Substitutions in a minibinder against membrane-bound hydrogenase subunit beta

The binder covered a surface of strands, short helical stretches and loops on membrane-bound hydrogenase subunit beta from Methanomicrobiales, where aromatic and proline side chains lay among polar and charged ones. All structures and binding effects here were computed rather than measured, and may be mistaken.

Target sequence: MTDAFLTPGQVAERFTARFGAGVHGTRIGERREGKKKEPNYNIWIDLERDLLKPAIRVLMELDYPHLSVISGSDMGDSIRLLYHFSLYYGRVKGEYTVTFSVLLPKDDLTVPTISDLIPGAVFSEREKQEFLGVKVSGIPDGRRLFLPEDFPEGIYPWRRDDTGIPDGMVKDLWASKRPADRPAPPLPEAPACEPDKEESTPSPAGREHGKEGSQS

Starting binder sequence: MRRIHYVEYERVLVVEYQTEGGTKYEVLANLIIYDDDGSYLRSALLLRSTDIEEVYEVLEEIAQ

The 64-residue binder met this surface with three strands, their loops and a helix. Each variant was made from and compared with the template, the best design up to that point, beginning with the starting sequence.

1. As a result of Ile32 to Glu and Ser43 to Leu, affinity toward the target was predicted to fall. In the third strand, Ser43 had hydrogen-bonded to target Glu127 and Trp158, while Ile32 in the second had no stable partner on the target. Leucine lacks serine's hydroxyl, a plausible cost, but the variant could not be placed reliably and neither substitution was isolated here.

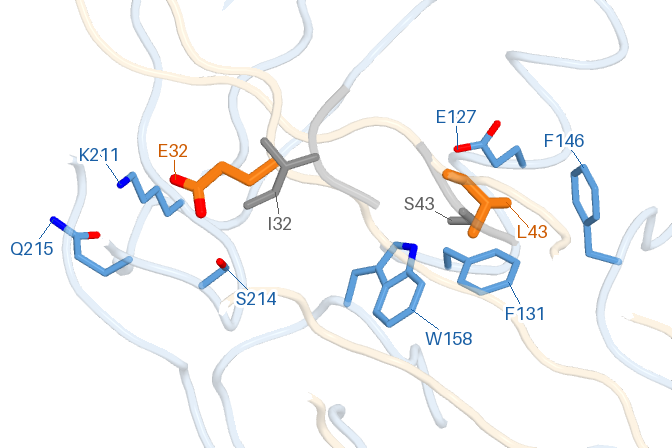
Ser43 to Leu and Ile32 to Glu, with old side chains gray, new ones orange and target residues, including Glu127, Phe131 and Trp158, blue. Throughout, dashed lines are the polar contacts of just the one model drawn; the text counts only contacts that most of the models share.

2. Changing Glu26 to Asp and Leu28 to Gln hurt predicted binding. Both lay in the second strand, Glu26 against target Pro148 and Leu28 among target Phe131, Leu147, Pro157 and Trp158. The new binding geometry was uncertain. A polar amide probably suited that hydrophobic cluster poorly, though the shorter aspartate may also have contributed.

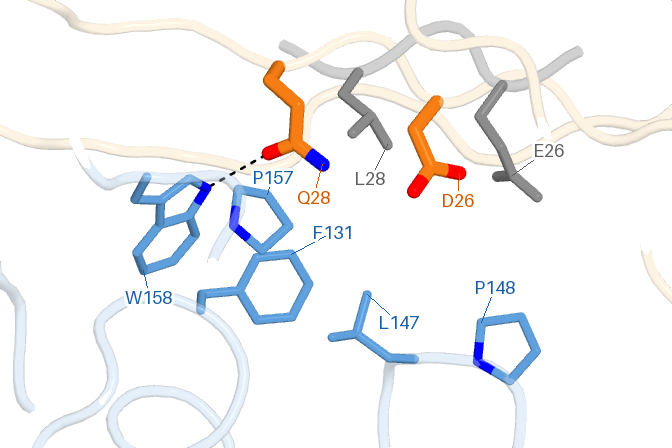
Leu28 to Gln and Glu26 to Asp, with target Phe131, Leu147, Pro148 and Trp158.

3. For predicted binding, Leu41 to Gly with Ala63 to Gly was very harmful. Leu41 in the third strand had only grazed target Ser71, Gly72 and Ser73, and Ala63 in the helix had rested on target Pro183. No dependable complex emerged. With so little direct contact at stake, glycine's flexibility may have destabilized the binder itself.

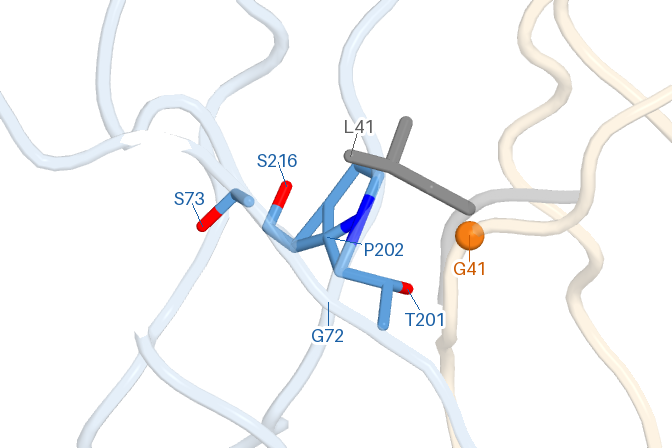
Leu41 to Gly, with target Gly72 and Ser73.

4. As a result of His5 to Phe and Ser39 to Tyr, much predicted affinity was lost. His5 in the first strand had brushed target Glu33, and Ser39 in the third had made no lasting contact. Those contacts did not explain the loss, and the variant's position on the target was unresolved.

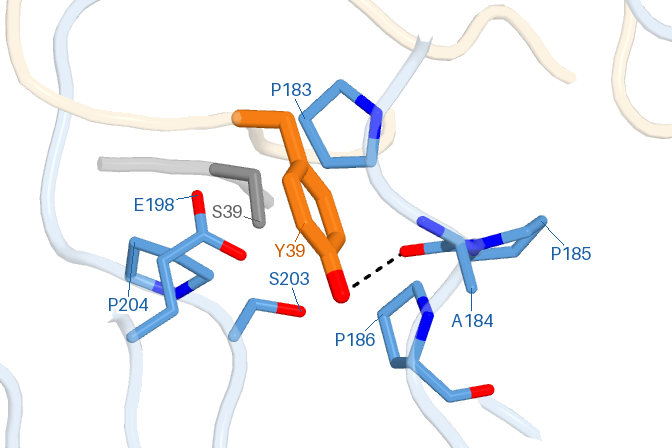
Ser39 to Tyr, with target Pro183, Ala184, Pro185 and Pro186.

5. The Ala29 to Ile change severely hurt modelled binding. This second-strand alanine had scarcely reached target Trp158, and the variant had no well-defined placement. The larger side chain may have crowded the binder's fold next to Leu28.

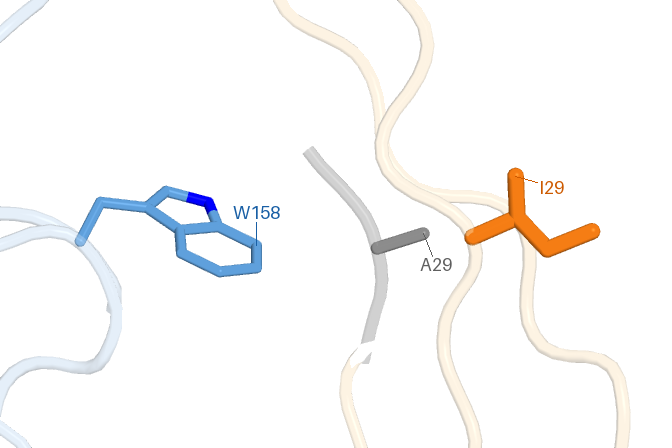
Ala29 to Ile laid onto the template's pose, with target Trp158.

6. For binding to the target, Asp37 to His with Arg48 to Glu was predicted to be beneficial. Loop residue Asp37 had made a backbone hydrogen bond to target Asn42 and touched Thr97; histidine lay against target Glu95 and hydrogen-bonded to Thr97. In the third strand, Glu48 kept arginine's contact with target Pro148, lost its bond to the Phe146 backbone and sat near the like-charged Asp150. The binder shifted, and removing an acid near target Glu95 may have outweighed those costs. Both substitutions entered the template.

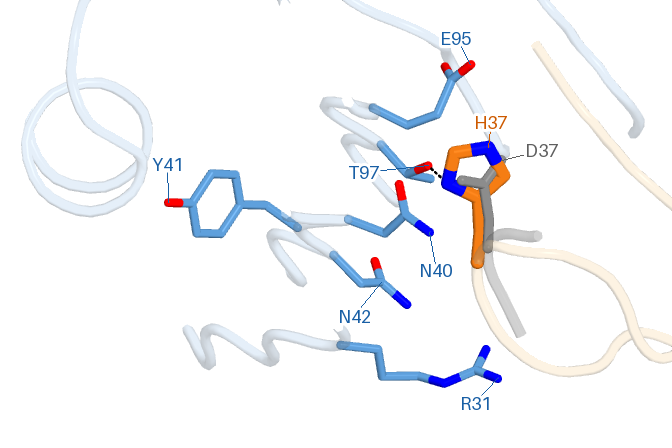
Asp37 to His, with target Asn42, Glu95 and Thr97.

7. As a result of Val14 to Ile, computed affinity declined. Val14 in the first strand had paired backbone to backbone with target Lys171. Isoleucine kept that pairing, extended it to target Asp172 and touched Leu173, while the repositioned binder gained contacts elsewhere. These added contacts left the decline unexplained.

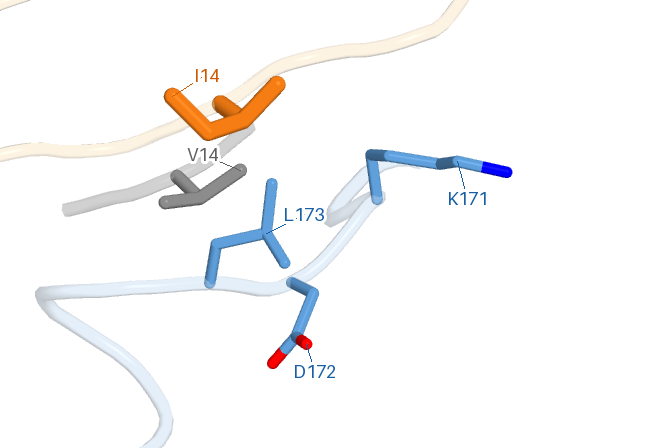
Val14 to Ile, with target Lys171, Asp172 and Leu173.

8. Changing Ala29 to Ile and Ser43 to Leu together greatly hurt predicted binding. No reliable arrangement was found. Crowding at position 29 may have compounded the loss of the serine's hydrogen bonding with target Glu127 and Trp158.

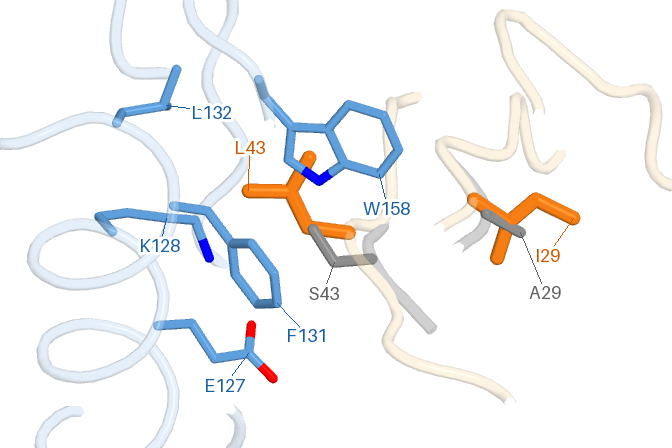
Ser43 to Leu and Ala29 to Ile, with target Glu127, Phe131 and Trp158.

9. For modelled binding, Arg11 to Glu with His37 to Asn was beneficial. In a shifted complex, first-strand Glu11 still lay against target Trp158 and added a salt bridge to Arg160. Asn37 stayed against target Glu95 and hydrogen-bonded to Ser68 instead of Thr97. Either the charge match or the compact amide could have helped, and both were carried forward.

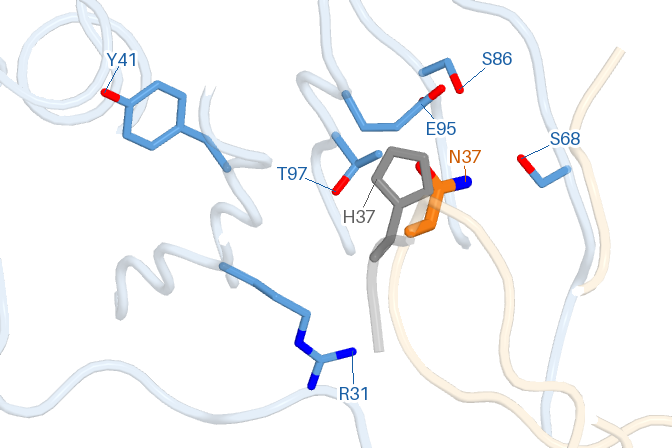
His37 to Asn, with target Ser68, Ser86, Glu95 and Thr97.

10. As a result of Ser43 to Leu alone, predicted affinity dropped sharply. Serine had nestled against target Glu127 and Phe131 while hydrogen-bonding to Glu127 and Trp158. With leucine the binder could not be positioned with confidence, suggesting that this site needed a small, polar side chain.

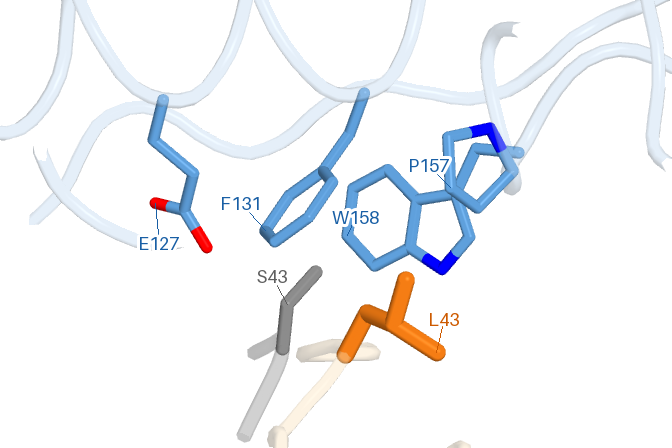
Ser43 to Leu, with target Glu127, Phe131 and Trp158.

11. The Glu26 to Leu change helped predicted binding. Although the binder moved, leucine lay against target Pro148 and Phe151 as the template's glutamate had. A hydrocarbon probably matched those nonpolar rings better and avoided the cost of stripping water from a carboxylate. Leu26 joined the template.

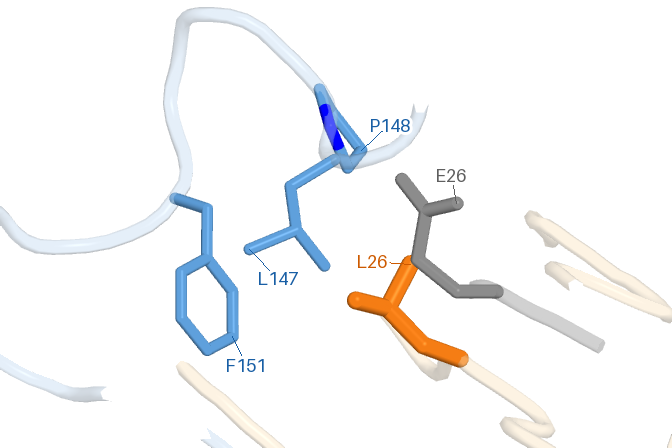
Glu26 to Leu, with target Leu147, Pro148 and Phe151.

12. For computed binding, Glu11 to Arg with Asn30 to Lys was inconsequential. Both positions stayed against target Trp158, and second-strand Lys30 gained a salt bridge to target Asp196 without net benefit. Glu11 had already lost its bridge to target Arg160 in the template, perhaps explaining the tolerance. The template was retained.

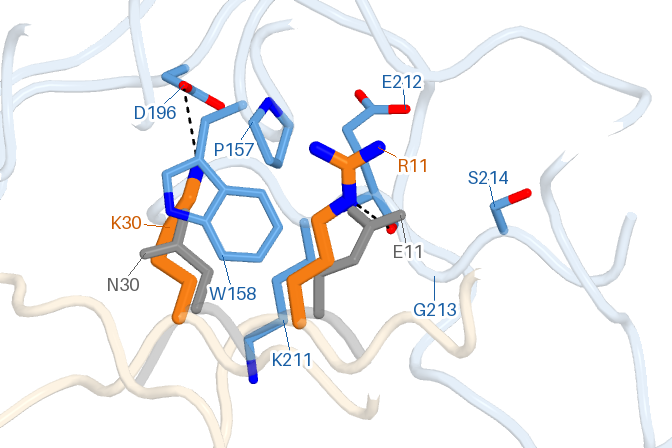
Glu11 to Arg and Asn30 to Lys, with target Trp158 and Asp196.

13. As a result of Ser39 to Gln and Glu48 to Gln, predicted affinity was neither gained nor lost. Gln39 just reached target His84, where serine had lacked a partner. Gln48 stayed on target Pro148 and removed the like charge near Asp150, so that repulsion was probably minor. Neither substitution was kept.

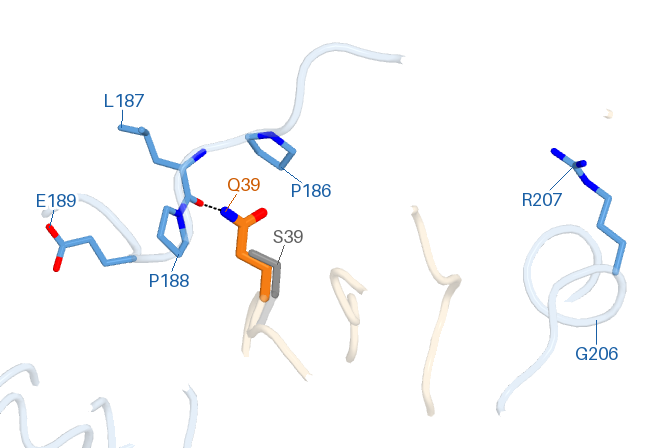
Ser39 to Gln, with target Pro186, Leu187, Pro188 and Glu189.

14. Changing Tyr6 to Arg and Ala29 to Thr was neutral for modelled binding. First-strand Tyr6 had no regular target partner, and arginine only skimmed target Gly206. Thr29, like alanine, grazed target Trp158, and new contacts elsewhere brought no net gain. Threonine is branched like isoleucine but smaller, hinting that size was the limit at position 29. The template stayed unchanged.

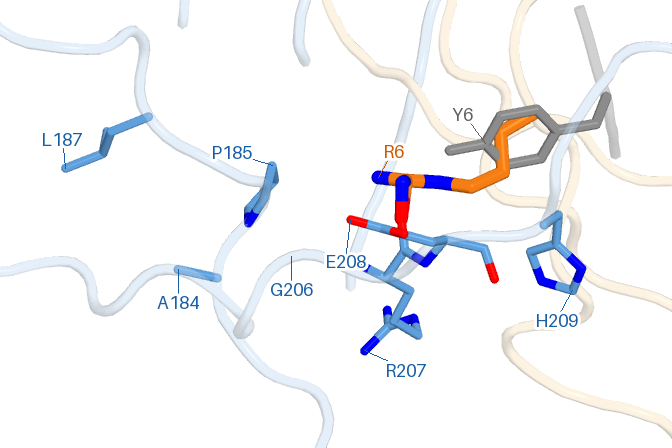
Tyr6 to Arg, with target Gly206, Arg207 and Glu208.

15. For predicted binding, Tyr9 to Asn was harmful. This first-strand tyrosine had lightly touched target Arg182, whereas asparagine held no consistent contact. The binder shifted, gaining loop hydrogen bonds but parting its Leu28 from target Phe131, so the cost may have been indirect.

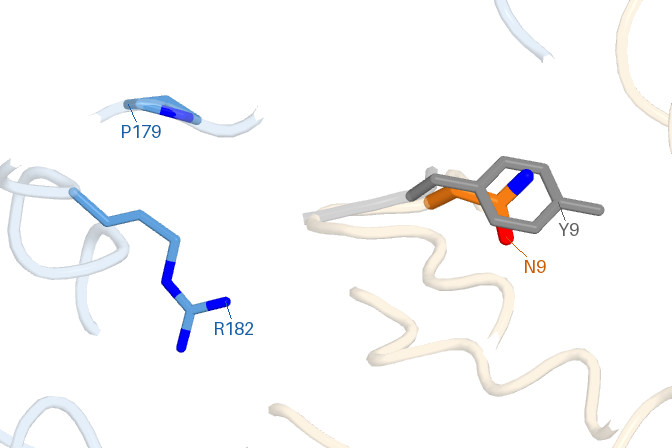
Tyr9 to Asn, with target Pro179 and Arg182.

16. As a result of Tyr9 to Arg and Asp36 to Leu, expected affinity fell. Arg9 found no steady partner, and loop residue Leu36 exchanged a backbone hydrogen bond to target Asn40 for packing against Asn40 and Glu95. Binder Glu11 gained a salt bridge to target Arg182, but binder Arg2 lost its links to target Ser86 and Glu95, and binder Leu13 left target Trp158. Either substitution could have caused the rearrangement.

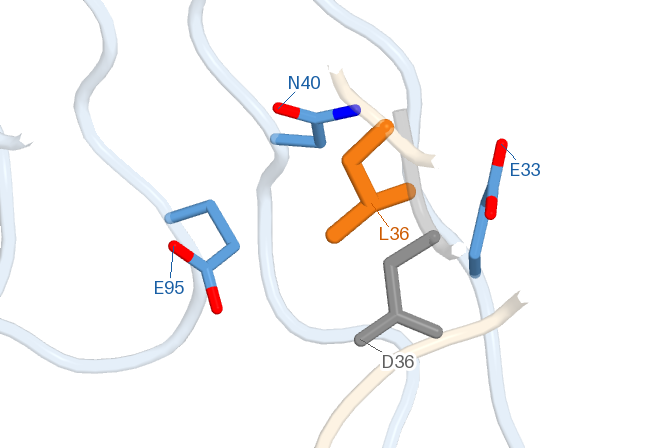
Asp36 to Leu, the old binder laid onto the new pose, with target Glu33, Asn40 and Glu95.

17. The Tyr17 to Lys change hurt computed binding. At the end of the first strand, tyrosine had hydrogen-bonded to target Asp150 and lain against Asp150, Phe151, Pro152 and Met169. Lysine offered only a salt bridge to Asp150, apparently a poor replacement for the ring's broad packing. Binder Leu28 also lost touch with target Phe131.

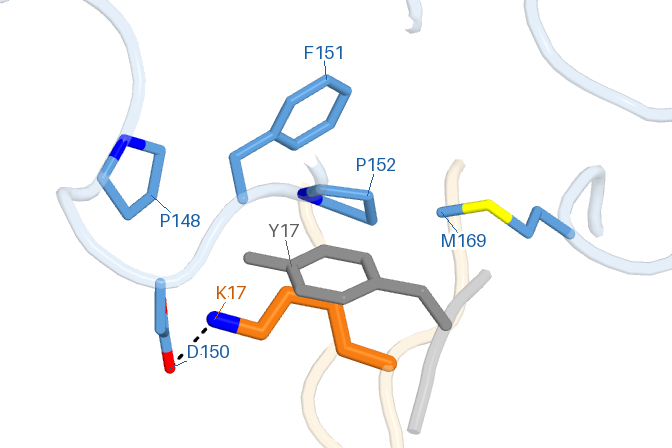
Tyr17 to Lys, with target Asp150, Phe151, Pro152 and Met169.

18. For binding to the target, Leu13 to Met was predicted to be inconsequential. The first-strand leucine had rested on target Trp158, while methionine reached target Ile165 and Val170. One hydrophobic contact seemingly compensated for another, and Leu13 was retained.

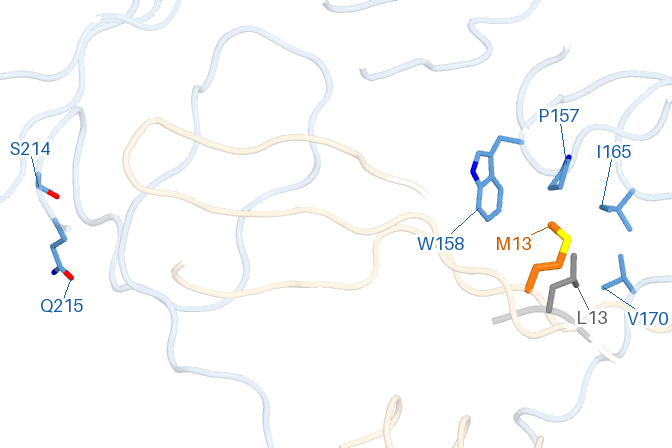
Leu13 to Met, with target Trp158, Ile165 and Val170.

The best design was variant 11, predicted to bind far better than the start and with a confidently modelled interface. It carried Arg11 to Glu, Glu26 to Leu, Asp37 to Asn and Arg48 to Glu.

Final binder sequence: MRRIHYVEYEEVLVVEYQTEGGTKYLVLANLIIYDDNGSYLRSALLLESTDIEEVYEVLEEIAQ

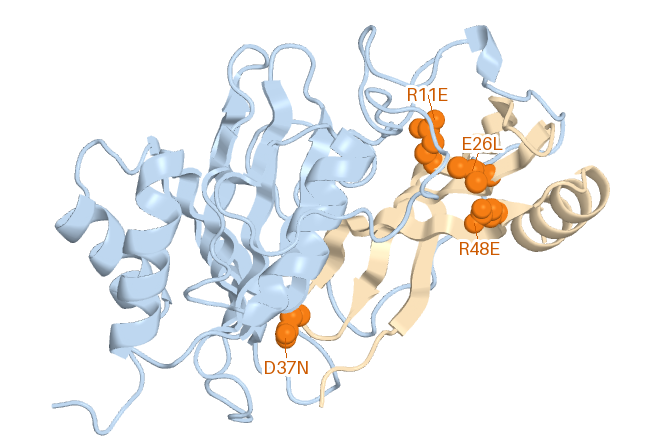
The final complex, with the target pale blue, the binder pale orange and side chains differing from the start as orange spheres.

The predictions favored a binder that met this target's nonpolar loop surface with hydrophobic or aromatic side chains: Leu26 on target Pro148 and Phe151, and Tyr17 on target Phe151, Pro152 and Met169. Binder Leu28, beside target Phe131 and Trp158, fitted the same pattern, though it was never changed alone. They also favored the small, polar Ser43 at target Glu127 and Trp158, and valine over isoleucine at binder position 14, where the backbone paired with target Lys171. Paired substitutions suggested a neutral hydrogen-bonding residue at binder position 37, near target Glu95, and some freedom at 11, 30 and 48; position 13 accepted methionine.

The predictions argued against leucine at binder position 43, isoleucine at 29 and the tested replacements of Tyr9 and Tyr17. They also disfavored glycines at 41 and 63 together, and phenylalanine at 5 with tyrosine at 39. Matching side-chain size and polarity to the local surface appeared to matter more than adding contacts or salt bridges.